# Substitutions at the interface between a minibinder and dihydrofolate reductase

The target was dihydrofolate reductase from Seleniivibrio, the enzyme that reduces dihydrofolate to tetrahydrofolate. The modelled binding site ran along one of its helices, with the edge of a β-sheet on one side and loops and a shorter helix on the other. The binder had 63 residues, arranged as three helices and a long C-terminal loop. All structures and effects on binding described here were computed predictions, and none was measured.

Target sequence: MKELYLIAAMTKDRVIGSDGKMPWHIPQDLKMFRKITTGNIVVMGRKTYESIGKPLPERENIVLSHTPVEGVTVCGSILEAVRIGELSDKKLFFIGGAEVYGQVINIVSHMLISWINGSHKGDSYFPEIDFSEWHEADKAYYDDFTMVHYTRRQSSSYSLI

Starting binder sequence: SRRASPRSFIRDILGGSISEEELEALLDENDRIEAELSVMSLEEFVEKNPEYAGNGYYADPEQ

Structure prediction before any mutation:
Amino acid sequence: MKELYLIAAMTKDRVIGSDGKMPWHIPQDLKMFRKITTGNIVVMGRKTYESIGKPLPERENIVLSHTPVEGVTVCGSILEAVRIGELSDKKLFFIGGAEVYGQVINIVSHMLISWINGSHKGDSYFPEIDFSEWHEADKAYYDDFTMVHYTRRQSSSYSLI
Amino acid sequence: SRRASPRSFIRDILGGSISEEELEALLDENDRIEAELSVMSLEEFVEKNPEYAGNGYYADPEQ
């Protein structure tokens, strides 16, 4: 079964961006993001891609857009991007922005969240998280953030019917 | 605890796709970053380590 991932960094109150950028700069989180996604598929919204300015190296880049984007694979829908992932042995990570996270939070089975310490003002937010739907499978503590692996809880059909 | 360590976390996510040698290198690099940031500013760190000059979205620095 193909499992879908999102990877995100956010504050306690779910700030993910300000003025088209992350409001923090944390080298260890960047290193972890690169290591986890390298060799895999990353899917992002058009605005996130334009803010990055070029494809992320050593990864298959998919940009969600209704119009062509030169030099990258473009999908017009989440479903189209998922189909590409289903044809591959690589993991597929949704990497933002806010609109993409909102569209995929109900279909991914894994979240990799870097919980950024401290307060940061922002204008872009990760969707509300129903933590009753998620099991905390593992975590790593760092000075400036904690990275947590969440897996989606399965309904217990054994106990209900 | 093993559940809270970077080693356990990286192995959980990457499994067999990361060799023991690669895992040790990643952990050593994380330790180096922490050590350097304990004695220098982020600006000084990025000047010395331009590969960590992010653009505000997990982008690699231009080279």

Each design was made from the current lead, meaning the best design up to that point, and was compared with it. The starting binder was the first lead.

## The binder's helices and tail

The first design carried F45→I, which pushed predicted binding sharply downward. In the binder's third helix, F45 had rested against the target's P27, and with isoleucine there the binder could no longer be placed reliably on the target. Aromatic rings stack well against proline, so the shorter, branched side chain probably made a poor replacement. The starting binder remained the lead.

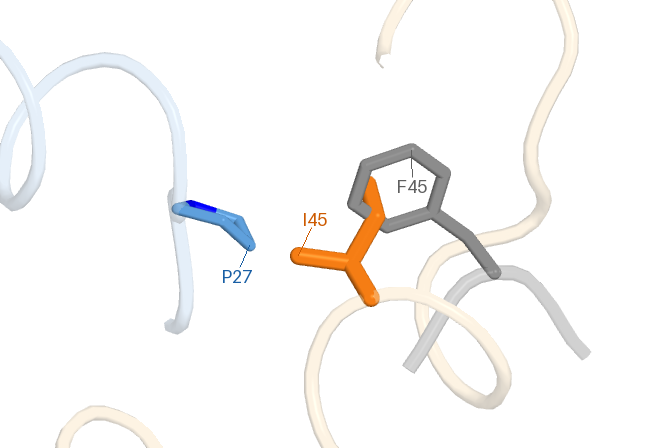
F45→I beside the target's P27, with the old side chain in gray, the new one in orange and the target in blue. In every panel, a dashed line is a polar contact in that particular model; only those that persist from model to model count as bonds in the text.

Swapping in L14→F/E62→D gave a stronger predicted binder. In the first helix, L14 had lain against the target's K35, whereas F14 reached both K35 and I36. In the tail, E62 had lacked a steady partner, whereas D62 formed a salt bridge with the target's K54. Elsewhere, the binder's L26 gained contact with the target's M32, while the binder's I10 and I18 drew back from target M32 and K35, respectively. The wider hydrophobic contact, the new charge pair or both could have supplied the gain. This design became the current lead, and both substitutions were carried forward.

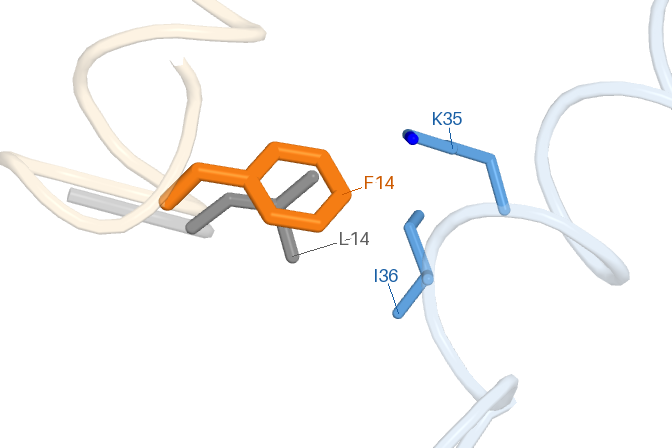
L14→F with the target's K35 and I36.

The A4→Y variant's predicted affinity was far lower than that of the current lead. Near the start of the first helix, A4 had sat against the target's K139, and the tyrosine variant had no dependable binding position. Alanine fits where a helix passes close to another surface, and there may have been too little room for a ring beside the target's strand.

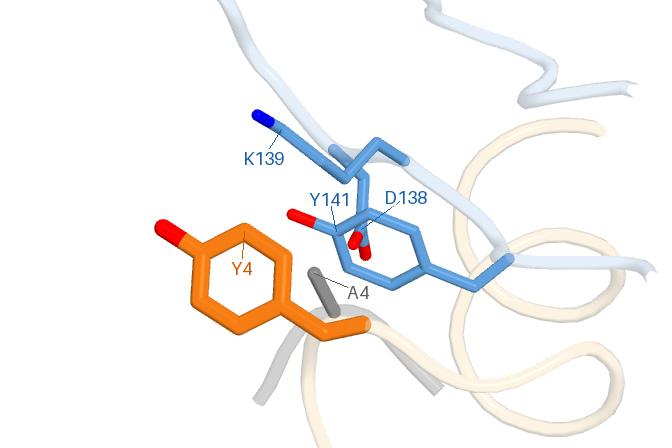
A4→Y with the target's D138, K139 and Y141.

The L37→R change seemed to hurt modelled binding badly. L37, in the second helix, had joined the binder's L42, F45 and Y52 in covering the target's P27. With arginine, no convincing complex emerged. A likely reason was the cost of bringing a charged group into a nonpolar cluster, where it would lose contact with water.

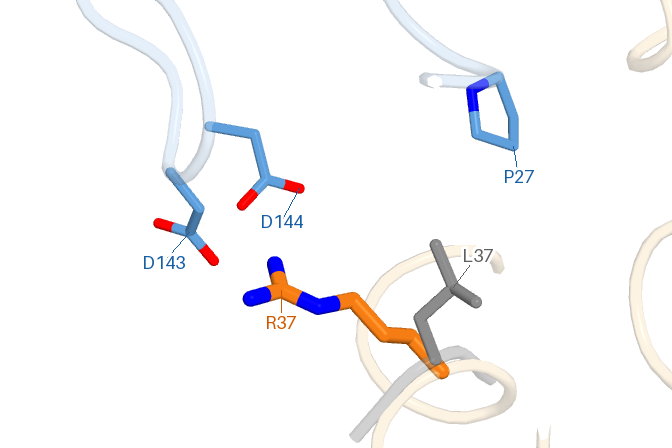
L37→R, overlaid on the earlier design's pose, with the target's P27, D143 and D144.

Applied to the current lead, I10→T/D62→T strongly disfavored predicted binding. I10, in the first helix, had only grazed the target's M32, while D62 had paired with the target's K54. The variant's placement was uncertain. Threonine made the first position more polar and removed the charge from the second, and either change could have been responsible.

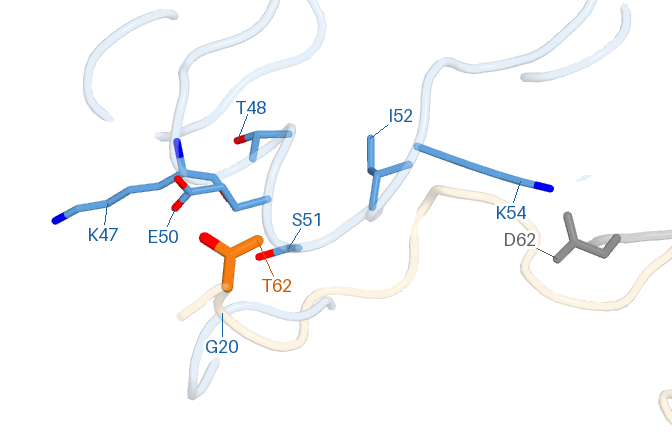
D62→T, overlaid on the earlier design's pose, with target residues including K47, E50, S51, I52 and K54.

## The binder's loops and the adjoining helices

With G56→V in place, the binder was predicted to fall far short of the current lead. G56, in the C-terminal loop, had made a backbone-to-backbone hydrogen bond with the target's M22, and the valine variant found no well-defined position. Glycine permits close approaches and backbone angles that a β-branched residue resists, so valine may have crowded or reshaped the loop.

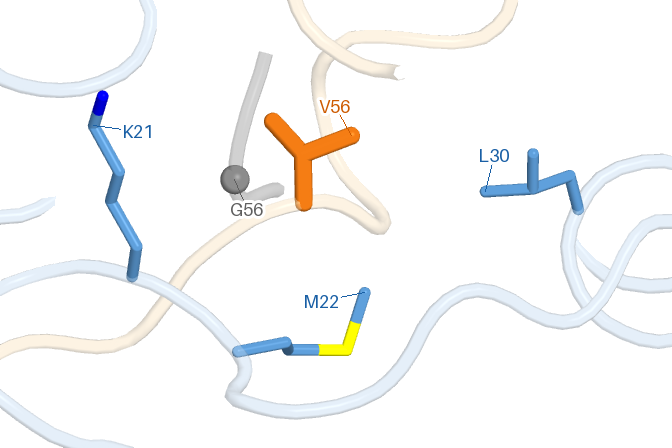
G56→V with the target's K21, M22 and L30.

I33→Q drove computed binding steeply downward. I33, in the second helix, had pressed against the target's Q28, and after the substitution the complex could not be modelled with confidence. One glutamine might seem a natural partner for another, but the stem of that side chain is hydrocarbon. Isoleucine probably offered it a firmer surface than a flexible amide could.

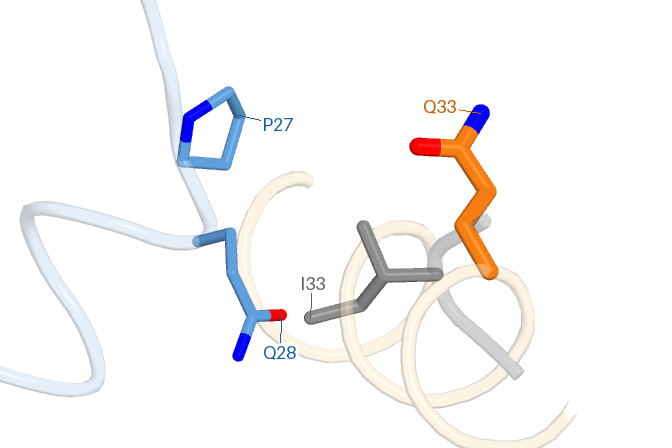
I33→Q with the target's P27 and Q28.

Swapping in I18→V left a much weaker predicted binder. I18, in the loop after the first helix, had only brushed the target's K35, yet the valine variant had no reliable placement. The contacts did not explain so large a loss from removing one carbon, although a role in the binder's own packing was possible.

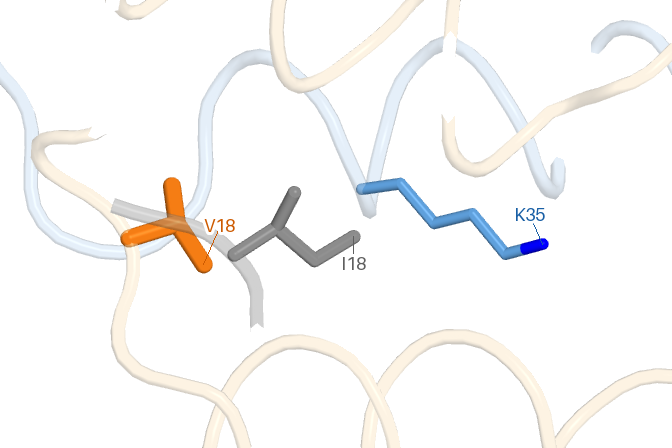
I18→V with the target's K35.

The Y58→M variant's expected affinity was about the same as the current lead's. In the C-terminal loop, Y58 had nestled among the target's M22, D29, L30 and F33 and formed a hydrogen bond with D29. M58 made only a glancing contact with the target's I52. The contacts did not reveal why this cost so little, but the result suggested that a well-connected residue can still be replaceable. The lead kept its tyrosine.

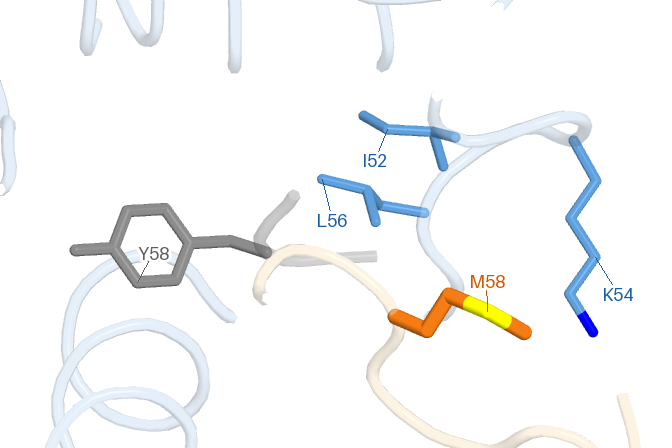
Y58→M, with the old binder overlaid on the new pose, beside the target's I52, K54 and L56.

The N55→L change appeared to do serious harm to predicted binding. N55, in the same loop, had made a hydrogen bond to the backbone of the target's I52, and the leucine variant lacked a credible bound arrangement. Leucine is close to asparagine in size but has no side-chain amide, so the loop plausibly lost a polar anchor.

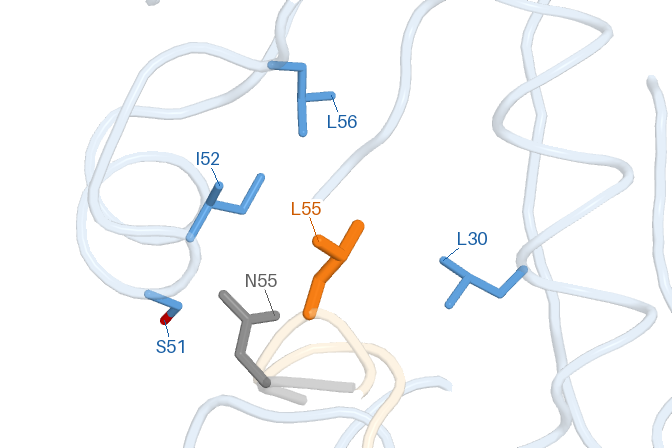
N55→L, overlaid on the earlier design's pose, with the target's L30, S51, I52 and L56.

Introduced into the current lead, D12→M/I18→Q heavily disfavored modelled binding. D12, in the first helix, had lain against the target's like-charged D138 while making a hydrogen bond with the target's H149, and I18 had skimmed the target's K35. The variant could not be positioned with any certainty. Methionine removed a possible repulsion, but it also removed the group suited to that hydrogen bond. Because position 18 had already proved sensitive alone, the loss could not be assigned to D12→M.

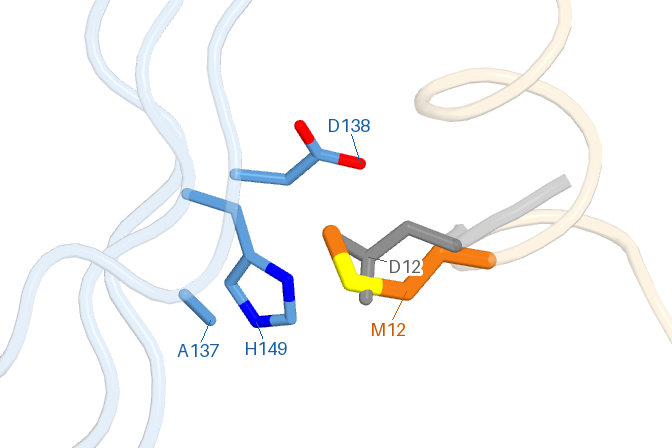
D12→M with the target's A137, D138 and H149.

With A53→L in place, the binder was expected to underperform the current lead by a wide margin. A53, in the C-terminal loop, had made only faint contact with the target's H25, and leucine left the complex poorly defined. That faint contact explained little, though the added bulk may have disturbed the binder's Y52 and G54, whose backbones formed hydrogen bonds with H25.

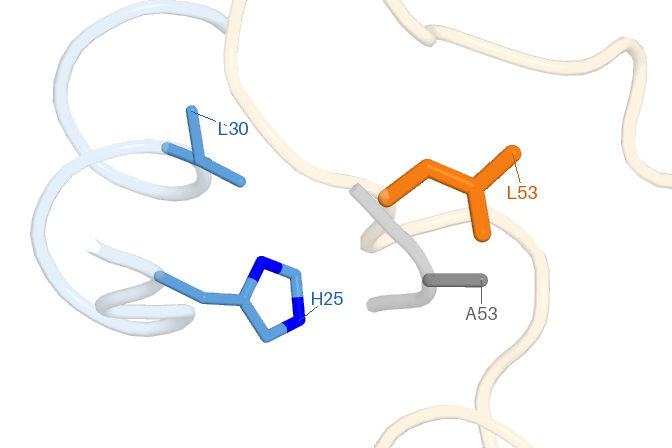
A53→L with the target's H25 and L30.

## Around the target's central helix

N30→I pushed predicted binding sharply upward. In the second helix, N30 had made a backbone hydrogen bond with the target's Q28. I30 instead fitted against the target's Q28, K31, M32 and Y142, spanning the gap from helix to strand. A methionine, an aromatic ring and the stems of glutamine and lysine together offer a largely nonpolar surface, which probably suited a compact hydrophobic side chain better than an amide. This design became the current lead, adding I30 to F14 and D62.

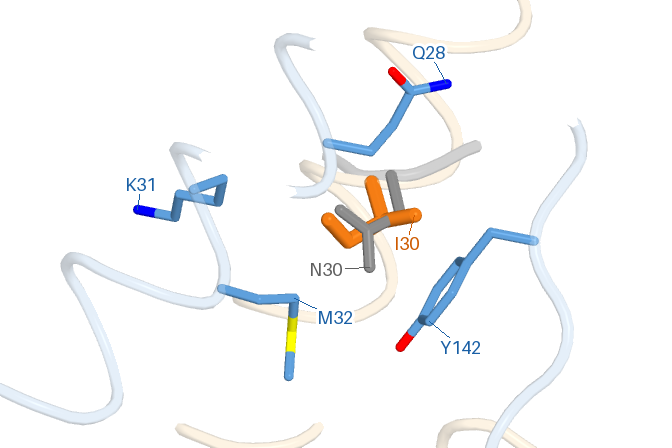
N30→I with the target's Q28, K31, M32 and Y142.

Swapping in L37→W/A59→E produced a far weaker predicted binder. The binder's L37 had touched the target's P27, and its loop residue A59 had touched the target's I52. No trustworthy placement was found for the variant. Tryptophan, like arginine before it, may have been too large for the space that leucine filled, or glutamate may have put a charge against a nonpolar surface. The two effects could not be separated.

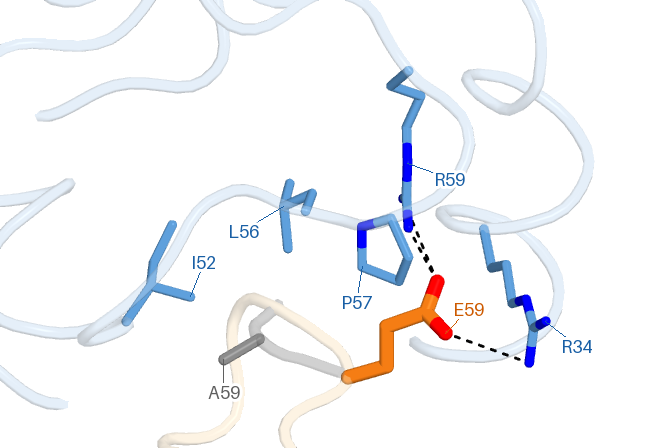
A59→E with the target's R34, I52, L56, P57 and R59.

The I30→Y/G56→Q variant's computed affinity was much lower than the current lead's. Y30 kept the same target partners as isoleucine and added a hydrogen bond to the backbone of the target's Q28. Q56 lost glycine's backbone bond to the target's M22 and only grazed the target's I52. The whole binder shifted, and its F9, L26 and E34 lost contact with the target's M32, K35 and Q28, respectively. Tyrosine might have wedged the surfaces apart, but the earlier valine result made the loss of G56 a plausible cause as well.

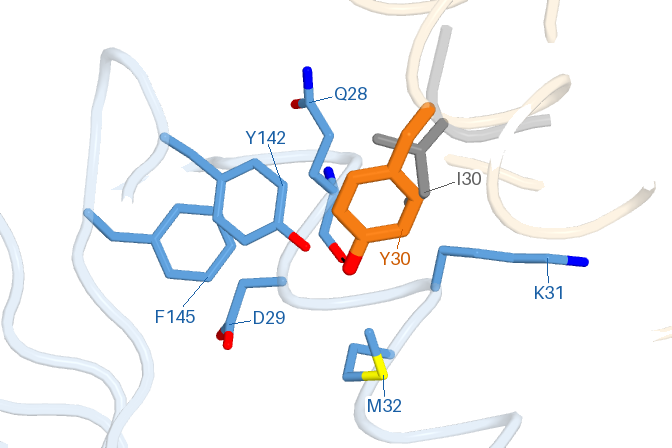
I30→Y with target residues including Q28, K31, M32 and Y142.

The V46→L change seemed to do essentially nothing to predicted binding. In the third helix, V46 had scarcely reached the target's H25, while the longer leucine settled against it. Meanwhile, the binder's G56 lost its hydrogen bond to the target's M22, and its Y58 lost packing against the target's D29. The gain and losses may have cancelled. The result also hinted that glycine mattered at position 56 more for its size or flexibility than for that bond. The lead kept V46.

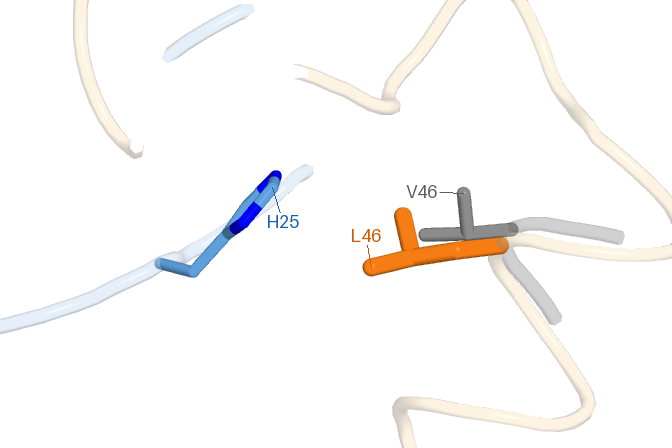
V46→L with the target's H25.

## The edge of the target's sheet

Applied to the current lead, P6→R strongly favored predicted binding. In the first helix, P6 had leaned on the target's Y142. R6 kept that contact, extended it to the target's A140 and formed a hydrogen bond with the backbone of the target's Y141. Its neighbours also engaged: the binder's R2 lay against Y141 and formed a salt bridge with the target's D143, and the binder's S5 made another hydrogen bond to the Y141 backbone. In exchange, the binder's F9 and I33 lost contact with the target's M32 and P27, respectively.

An exposed strand offers backbone groups to polar partners, and arginine can reach them while laying its long stem across nearby side chains. Removing proline may also have let the start of the helix settle closer to the target. This design became the current lead.

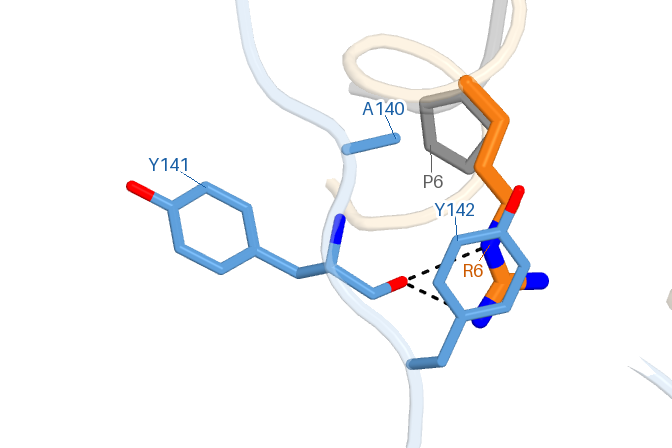
P6→R with the target's A140, Y141 and Y142.

## The whole interface

The best design overall carried P6→R/L14→F/N30→I/E62→D. It was predicted to bind far better than the starting binder, and its interface was modelled with confidence.

Final binder sequence: SRRASRRSFIRDIFGGSISEEELEALLDEIDRIEAELSVMSLEEFVEKNPEYAGNGYYADPDQ

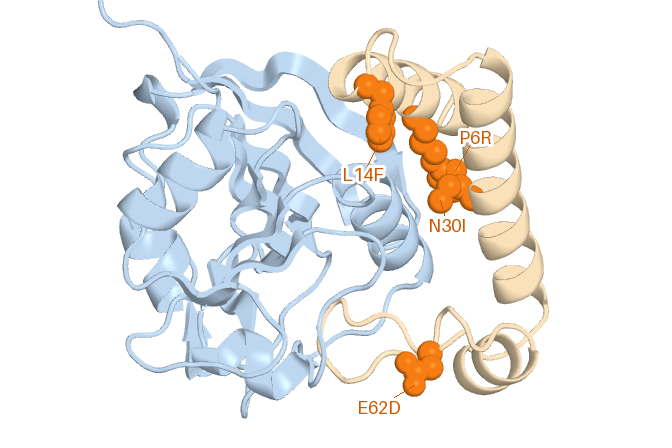
The final complex, with the target in pale blue, the binder in pale orange and the side chains changed by P6→R/L14→F/N30→I/E62→D as orange spheres.

Along the target's central helix, the predictions favored hydrophobic side chains of the appropriate size. The clearest case was isoleucine at binder position 30, between the target's Q28, K31, M32 and Y142. They also favored keeping the binder's I33 against target Q28, and its L37 and aromatic F45 against target P27.

At the target's sheet, the predictions favored arginine at binder position 6, supported by R2 and S5. The binder's F9 and I13 supplied broad nonpolar contact there, although neither was varied. In the binder's C-terminal loop, the preferred residues were a hydrogen-bonding asparagine at 55 and glycine at 56, while position 58 accepted methionine as well as tyrosine. The binder's F14, against target K35 and I36, and its D62, against target K54, were favored as a pair.

The predictions argued against adding bulk at the binder's small A4, A53 and G56, placing polar or charged groups at its positions 33 and 37, and trimming its I18, however slight that residue's contact looked. Overall, they favored a binder that covered the target's helix with closely fitted nonpolar side chains, offered hydrogen bonds to exposed backbone, and paired charges at the rim of the site.